# Designing a nanobody against an AraC family transcriptional regulator

Target, from Sphingobacteriaceae: MVNKVINDFHSNLEGYFANEAARSGFPSVAYFAEKAFLSTNYFGDLVKHLTGKSATDYIQNYAITLAQQKLLNSTLTIGEISRSLGFEYPNYFAFFFRRKTGLSPTDYRKQSE

Starting nanobody, numbered sequentially along the chain: QVQLQESGGGLVQAGGSLRLSCAASGSDFSNSIMGWYRQAPGKQRELVAAITDEGNIDYANSVKGRFTISRDNAANTVYLQMNSLKPEDTAVYYCNVKLDLDIPGGPVYWGQGTQVTVSS

A model of the two together, with the target as the first chain:
């Protein structure tokens, strides 16, 4: 039933942020549904059923975790991190990050020093 | 069908001031980012200032202390007060709206641009 859809979703998500996001933009739920050969709505319902979280939340939580890792474990600029995650403009990333974590990317990096 | 109507550009001498306005219509603009970008000839478009519906603001370093962004959520209008203008501020200024701050890949809309020219 199961875990092939979620395992494939997670693998595709990792691959997208590693190889595609900088070029193609922040990924949509539709992109991963298409990879699974499912409609967007059915894929979303299935992810919600299997994980308890919406596919949107799953993608965004992964992106935030990756951003936090890059802020703490690299010397990449905020602009470079933003671009690597598929944000067209760094300020969109900064507002999104603050909305999700309560801190700006700069302050988040400082906090861990 | 989002529409953005910019106004307030023009010619001004260095040290002078201009106020840009951009009225947005055609959507729900709660949870949006509104802002101003500019593009000088031969240069890439760059952020000038952006503001969320909750009042969080980001300024380019080159305009801090001289420009002030503000927003009227009831009128869906963003303003840019530009003081102490310099010739390097000469550019086409574009209004920008990003809908759905919580959705990074969400829709982005641009105005047609308004020319700001600062003479020495």
């Amino acid at each position: 039933m199961v875990n092939k859809v979620i395992n494939d979703f997670h693998s595709n998500l990792e691959g997208y942020f590693a190889n595609e996001a900088a070029r193609s933009g922040f990924p949509s739920v539709a992109y991963f549904a298409e990879k699974a050969f499912l409609s967007t709505n059915y894929f979303g319902d299935l992810v919600k059923h299997l994980t308890g979280k919406s596919a949107t939340d799953y993608i965004q939580n992964y992106a935030i975790t990756l951003a936090q890792q890059k802020l703490l474990n690299s010397t990449l600029t905020i602009g470079e991190i933003s671009r690597s995650l598929g944000f067209e403009y760094p300020n969109y990333f900064a507002f999104f990050f603050r909305r999700k974590t309560g801190l700006s990317p700069t302050d988040y990096r400082k906090q861990s020093e | 069908q989002v529409q953005l109507q910019e106004s307030g550009g023009g010619l001004v001498q260095a040290g002078g001031s201009l106020r840009l306005s951009c009225a947005a219509s055609g959507s729900d603009f709660s949870n949006s980012i509104m802002g101003w970008y500019r593009q000088a000839p031969g240069k890439q478009r760059e952020l000038v200032a952006a503001i969320t519906d909750e009042g969080n603001i980001d300024y380019a370093n080159s305009v801090k202390g001289r420009f002030t962004i503000s927003r009227d959520n009831a009128a869906n209008t963003v303003y840019l007060q530009m003081n102490s203008l310099k010739p390097e501020d000469t550019a086409v200024y574009y209004c920008n709206v990003k809908l759905d701050l919580d959705i990074p890949g969400g829709p982005v809309y641009w105005g047609q641009g308004t020319q700001v020219t600062v003479s020495s």

All structures and effects on binding here are computed, and none has been measured.

## 1. Asn31Tyr+Asn96Tyr

The binder's Asn31 (CDR1) hydrogen-bonds to target Arg99, and its Asn96 (CDR3) to target Tyr92. When both become tyrosine, contact with the target is expected to weaken sharply. No reliable pose emerges, so contacts cannot explain why, though large rings may not fit where small amides sat. The starting design remains the baseline, the best design so far.

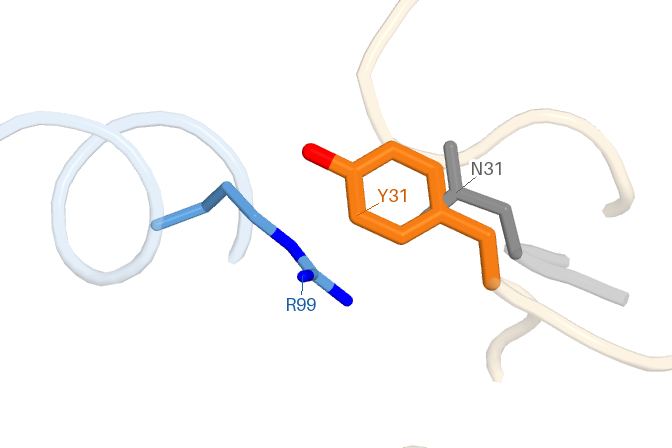
Asn31Tyr beside target Arg99, with the old side chain gray, the new one orange and target residues blue. The close-ups each come from a single predicted structure, whose polar contacts are dashed; the text follows the consensus of the predictions, so the two can differ.

## 2. Leu101Met+Gly105Ser

In CDR3, Leu101 rests against target Phe95 and Arg99, while Gly105 grazes target Phe26. This variant is predicted to bind more tightly than the baseline, and replaces it. Met101 keeps leucine's partners, and Ser105 brushes target Phe26, Pro27 and Ser28. Flexible methionine may fit more comfortably, but such similar contacts explain little.

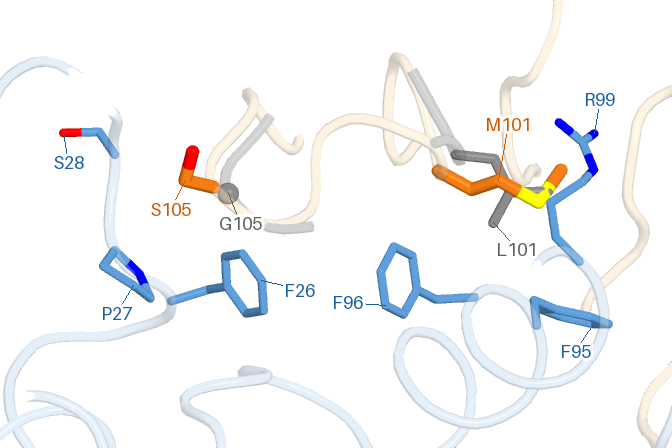
Leu101Met+Gly105Ser with target Phe26, Ser28, Phe95 and Arg99.

## 3. Ala50Thr+Glu54Asp

In CDR2, Ala50 packs against target Phe95 and Glu54 forms a salt bridge with target Arg99. The mutations are predicted to make binding far worse, so the baseline stands. Thr50 hydrogen-bonds to target Asn91, but framework Tyr37 loses its bond to that residue. Asp54, one carbon shorter than glutamate, probably cannot reach the arginine and makes no steady contact.

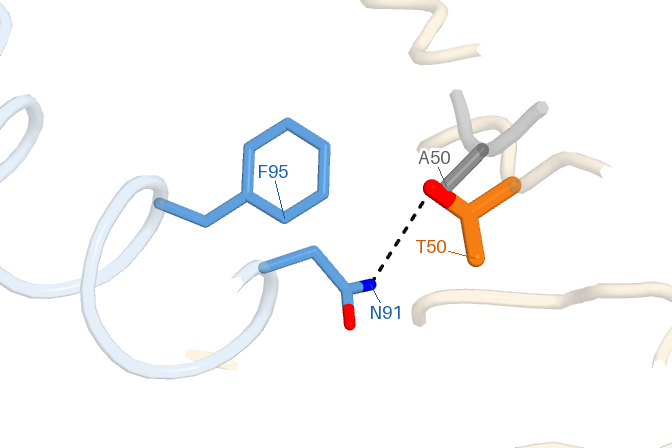
Ala50Thr with target Asn91 and Phe95.

## 4. Ile33Val+Asp58Phe

Ile33 (CDR1) lies against target Tyr92 and Phe95, and Asp58 (CDR2) skims target Asn91 and Phe95. Swapped into the baseline, the pair severely impairs predicted binding and is dropped. Val33 keeps both partners and Phe58 meets target Phe95, but binder Asn56 and Met101 lose that ring. The new contact may come at the expense of existing packing.

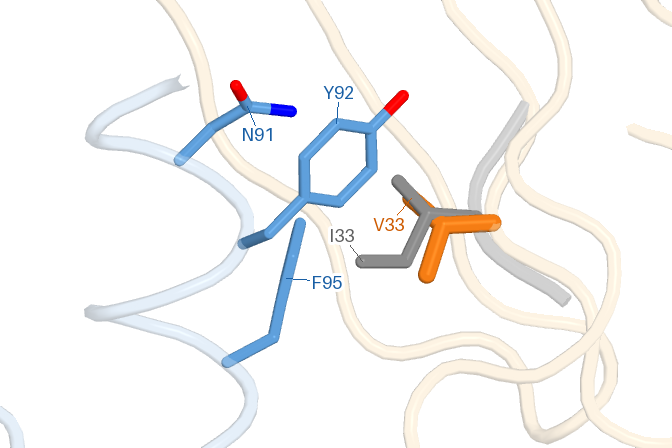
Ile33Val with target Asn91, Tyr92 and Phe95.

## 5. Ile103Asp+Val108Leu

In CDR3, Ile103 hardly reaches target Gln60, and Val108 packs against target Tyr92. With these mutations, contact with the target is expected to strengthen, and the variant becomes the baseline.

The pose shifts. Asp103 makes a backbone hydrogen bond with target Tyr92, and the longer Leu108 covers target Glu88 and Tyr89. Binder Ile33 and Leu47 also meet that Tyr89, while Tyr37 trades its bond with target Asn91 for the backbone of target Glu88. Gripping this loop apparently outweighs losses such as the bond from binder Asn31 to target Arg99.

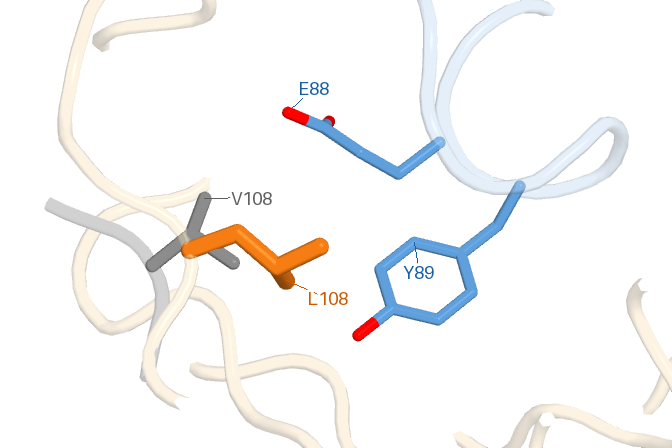
Val108Leu with target Glu88 and Tyr89, the old binder laid onto the new pose.

## 6. Asp58Glu+Lys98Ala

Asp58 now lies against target Pro90 and Asn91. Lys98 (CDR3) packs against target Glu88 and Tyr92, forming a salt bridge with the glutamate. The variant is predicted to bind about as tightly as the baseline, which stays. Glu58 keeps only target Asn91, and Ala98 only target Tyr92. The pose shifts, with binder Tyr37 and Leu47 returning to target Asn91, which perhaps offsets the missing bridge.

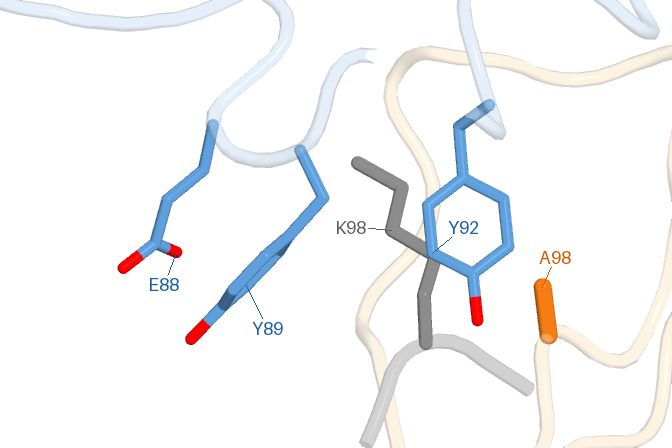
Lys98Ala with target Glu88, Tyr89 and Tyr92.

## 7. Thr52Ile+Lys98Ala

Thr52 (CDR2) just brushes target Asn91, while Lys98 bridges to target Glu88. Predicted binding is essentially no different, and the baseline is retained. Ile52 packs against target Phe95, the bridge disappears, and the pose shifts much as before. Since both Ala98 variants move this way, the lysine probably helps hold the binder by the target's Glu88 loop.

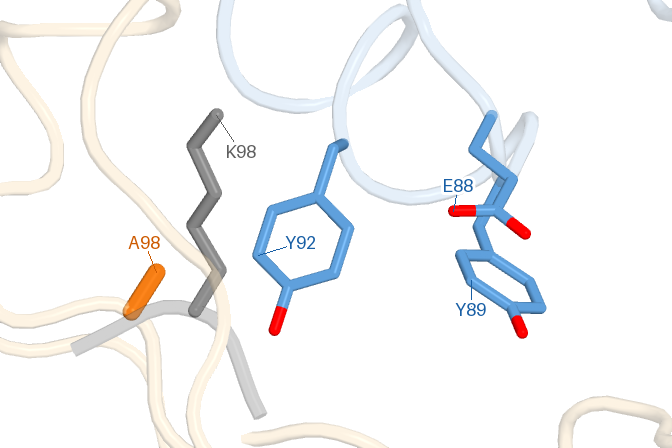
Lys98Ala beside target Glu88, Tyr89 and Tyr92.

## 8. Thr52Ile+Asp58Trp

Thr52 again starts in faint contact with target Asn91, and Asp58 against target Pro90 and Asn91. Swapped into the baseline, this pair boosts predicted binding and is carried forward. Ile52 puts a hydrophobic side chain against target Phe95, and Trp58 lays a broad ring over aspartate's former partners. Added nonpolar packing plausibly helps, although binder Leu47 loses target Pro90.

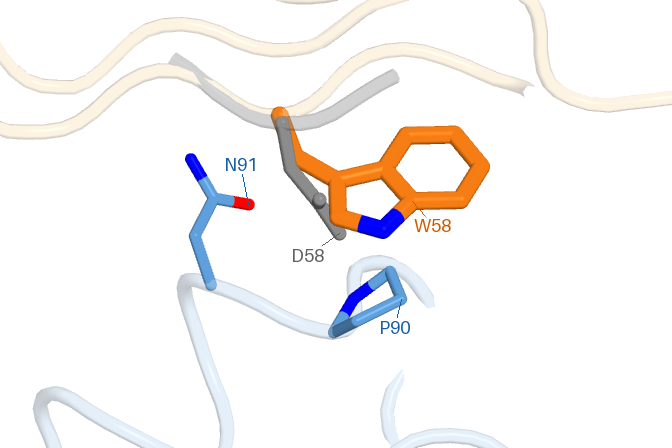
Asp58Trp with target Pro90 and Asn91.

## 9. Ile52Pro+Asp103Leu

Ile52 packs against target Phe95, and Asp103 now only grazes target Tyr92. When both are replaced, contact is expected to weaken greatly, so the baseline stands. Pro52 still meets target Phe95, and Leu103 skims target Thr56 and Gln60. The pose shifts, pulling binder Ile33 and Leu47 off target Tyr89. Proline's rigid backbone may distort CDR2, though leucine could also contribute.

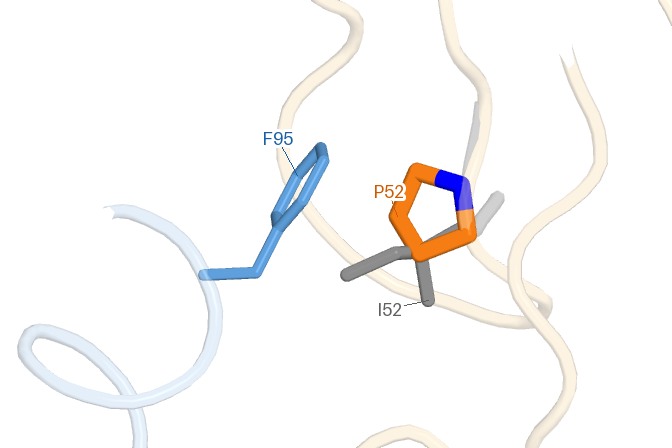
Ile52Pro with target Phe95, the old binder laid onto the new pose.

## 10. Ile33Ala+Met101Pro

Ile33 contacts target Tyr89 and Tyr92. Met101 packs against target Tyr92 and Phe95 and makes a backbone hydrogen bond with the tyrosine. The variant is predicted to bind far less tightly and is discarded. In a shifted pose, Ala33 meets target Phe95 and Pro101 only brushes target Phe96 and Arg99. Both side chains are smaller and proline lacks a backbone NH, probably leaving the target's aromatic patch poorly covered.

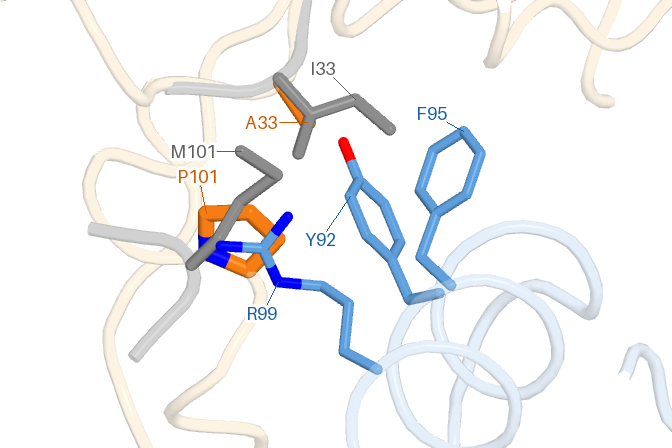
Ile33Ala+Met101Pro with target Tyr92, Phe95 and Arg99, the old binder laid onto the new pose.

## 11. Gly35Asp+Ile52Val

Gly35 (CDR1) sits at the edge of target Tyr89, and Ile52 against target Phe95. These mutations make predicted binding much worse and are not kept. Val52 retains its partner and Asp35 hydrogen-bonds to target Tyr92, but the pose shifts and binder Ile33 and Ala50 leave target Tyr89. A carboxylate may be costly to bury where glycine left room.

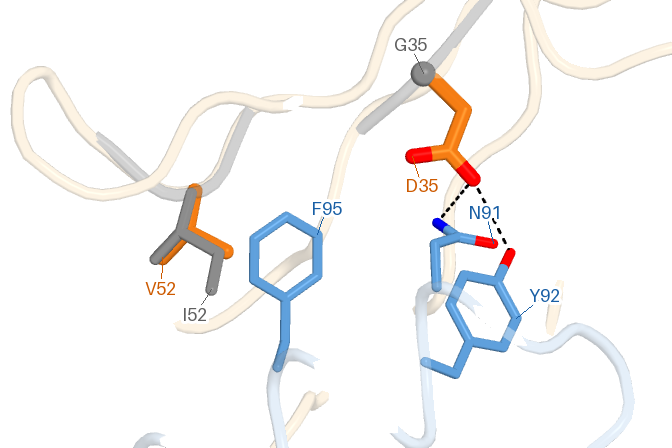
Gly35Asp+Ile52Val with target Asn91, Tyr92 and Phe95, the old binder laid onto the new pose.

## 12. Ala50Tyr+Asn56Ser

Ala50 packs against target Tyr89, and both it and Asn56 (CDR2) make backbone hydrogen bonds with target Asn91. The change strongly impairs predicted binding, leaving the baseline in place. Tyr50 still meets target Tyr89 and bonds to the backbone of target Asn91, but Ser56 merely grazes target Phe95. Binder Trp58 and Asn96 lose packing, suggesting that the new ring crowds its neighbors.

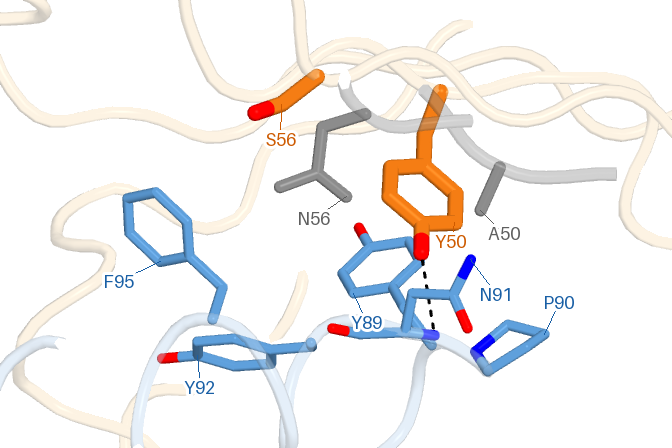
Ala50Tyr+Asn56Ser with target Tyr89, Asn91 and Phe95.

## 13. Val97Ile+Ser105Ile

Val97 (CDR3) skims target Tyr89, while Ser105 rests against target Phe26 and Ser28. With isoleucine at both positions, modelled contact weakens markedly, and the baseline stays. Each keeps its partners, and although binder Ile33 loses target Tyr92, other contacts appear. The contacts do not account for so large a decline.

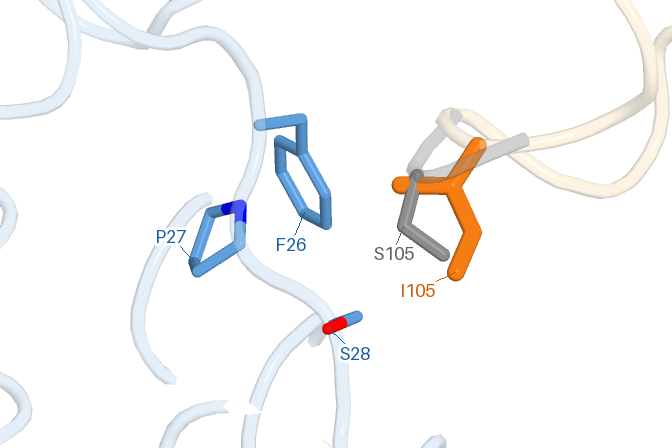
Ser105Ile with target Phe26, Pro27 and Ser28.

## 14. Ile33Leu+Lys98Leu

Ile33 lies against target Tyr89 and Tyr92, and Lys98 against the latter while bridging to target Glu88. This variant is expected to bind far less tightly, and is set aside. Both leucines keep the tyrosine contacts, but the bridge goes, along with hydrogen bonds from binder Tyr37, Ala50 and Asn56. Because Ala98 was tolerated earlier, altered side-chain shape seems a likelier cause than lost charge alone.

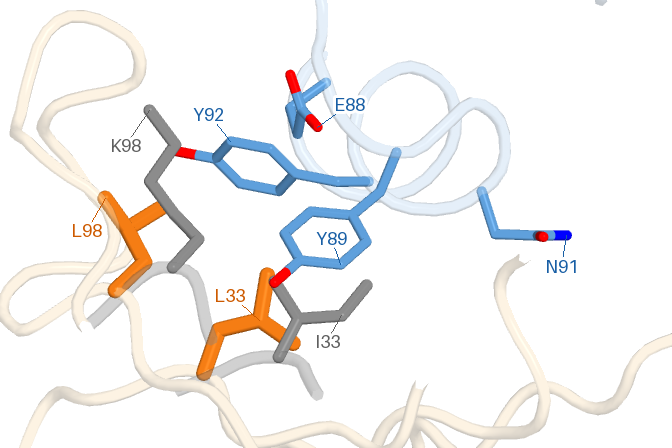
Ile33Leu+Lys98Leu with target Glu88, Tyr89 and Tyr92.

## 15. Trp58Pro+Met101Leu

Trp58 covers target Pro90 and Asn91, and Met101 covers target Tyr92 and Phe95. The mutations are expected to make binding far worse, so the baseline holds. Pro58 keeps only target Asn91. Leu101 retains its backbone bond with target Tyr92 but packs only against target Phe95. Binder Ala50 and Asn56 lose their bonds with target Asn91, perhaps because proline disturbs the CDR2 strand.

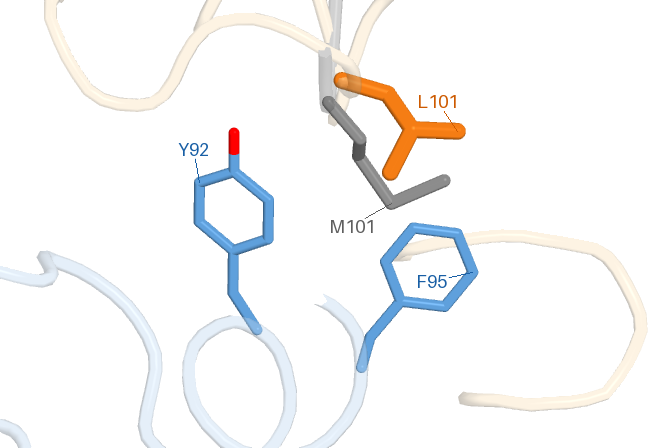
Met101Leu with target Tyr92 and Phe95.

## 16. Trp58Asp+Met101Leu

These mutations restore the starting residues, replacing Trp58 at target Pro90 and Asn91 and Met101 at target Tyr92 and Phe95. Swapped in, they leave predicted binding about the same, and the baseline is kept. Asp58 touches target Asn91, binder Leu47 regains target Pro90, and Leu101 matches methionine's contacts. Only position 58 differs from the previous variant, which pins that decline on proline. Neither tryptophan nor methionine appears essential.

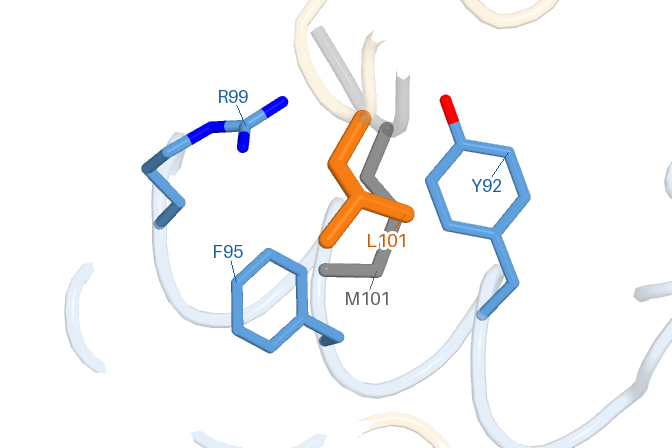
Met101Leu with target Tyr92, Phe95 and Arg99.

## 17. Ile57Tyr+Asp103Val

Ile57 (CDR2) hardly touches target Asn91, and Asp103 only grazes target Tyr92. When both are mutated, contact is expected to weaken substantially, so neither is kept. Tyr57 makes no steady contact, and Val103 skims target Gln60 and Tyr92. The damage may be indirect, since binder Ala50 and Asn56 again lose their backbone bonds with target Asn91.

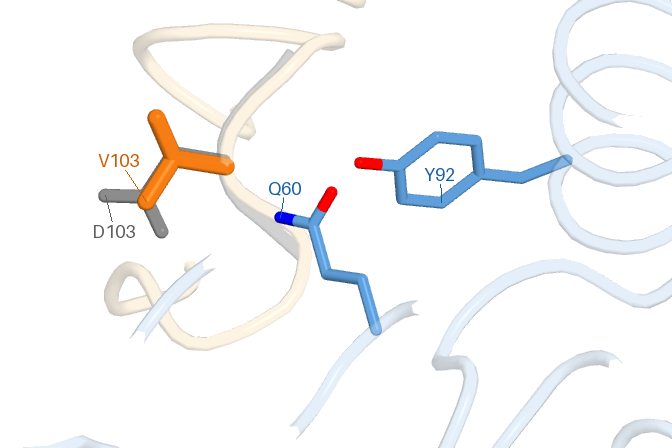
Asp103Val with target Gln60 and Tyr92.

## 18. Asn96Ser+Asp102Ile

Asn96 packs against and hydrogen-bonds to target Tyr89, while Asp102 (CDR3) forms a salt bridge with target Arg99. The variant is predicted to bind much less tightly, and the baseline remains. Ser96 still bonds to the tyrosine but no longer packs there, and Ile102 makes only glancing contacts. Uncharged isoleucine cannot pair with arginine, a plausible cost alongside binder Met101's lost packing against target Tyr92.

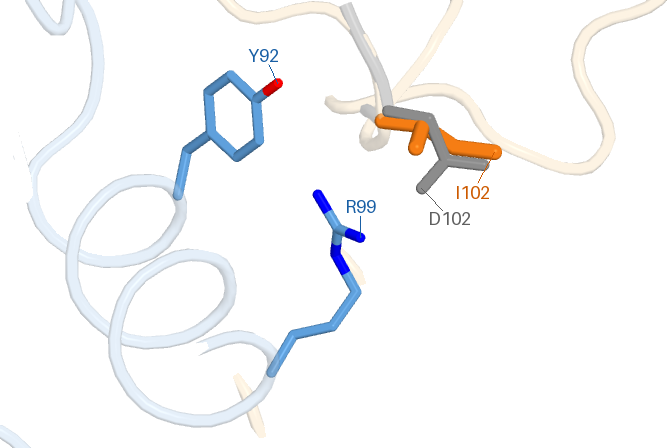
Asp102Ile with target Tyr92 and Arg99.

## 19. Ile51Ser+Ser105Val

Ile51 (CDR2) brushes target Asn91, and Ser105 lies against target Phe26 and Ser28. These mutations make predicted binding far worse and are dropped. Ser51 remains peripheral, and Val105 keeps only target Ser28. Serine may weaken the nanobody's own packing, or branched valine may suit the CDR3 loop poorly, as isoleucine may have earlier.

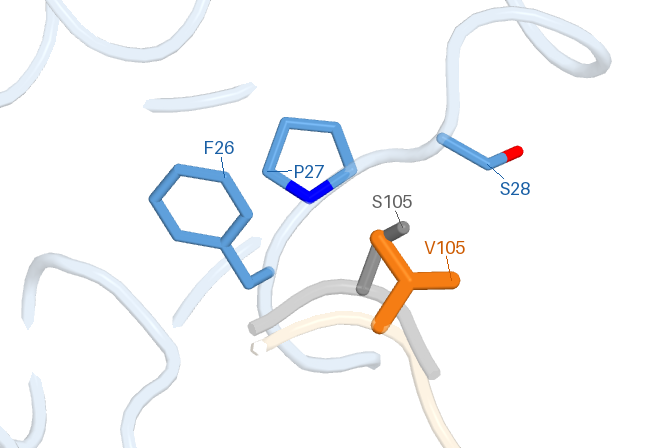
Ser105Val with target Phe26, Pro27 and Ser28.

## The resulting design

The best design is variant 8, carrying Thr52Ile+Asp58Trp+Leu101Met+Ile103Asp+Gly105Ser+Val108Leu. It is predicted to bind far better than the starting nanobody, with a confidently modelled interface.

Final sequence: QVQLQESGGGLVQAGGSLRLSCAASGSDFSNSIMGWYRQAPGKQRELVAAIIDEGNIWYANSVKGRFTISRDNAANTVYLQMNSLKPEDTAVYYCNVKLDMDDPSGPLYWGQGTQVTVSS

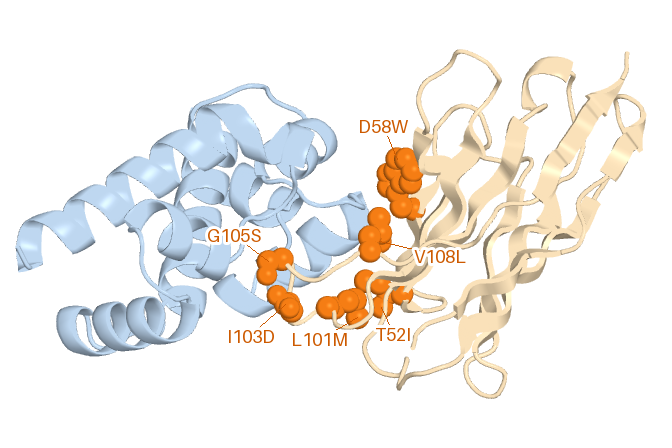
The final complex, with the target pale blue, the binder pale orange and side chains that differ from the start as orange spheres.

## What this target wants from a binder

The predictions favor nonpolar packing against the target's aromatic residues. Binder Ile33, Leu47, Ala50 and Leu108 surround target Tyr89. Ile52 and a methionine or leucine at 101 cover target Phe95, while Pro104 meets target Phe26, Phe87, Tyr92 and Phe96. Position 58 accepts tryptophan or aspartate beside target Asn91.

The favored polar contacts join binder Asp102 to target Arg99, Asn96 to target Tyr89, Tyr37 to the backbone of target Glu88, and Ala50 and Asn56 to target Asn91 through backbone hydrogen bonds. Binder Lys98 pairs with target Glu88 and seems to steady the pose, though alanine was tolerated in an earlier baseline.

The predictions disfavor proline at binder position 58 most clearly. Other cautions rest on paired mutations and are less certain: avoid proline at 52 or 101, replacing Ile33, enlarging Gly35 or Ala50, removing the charge at 102, and branched hydrophobic side chains at 103 or 105.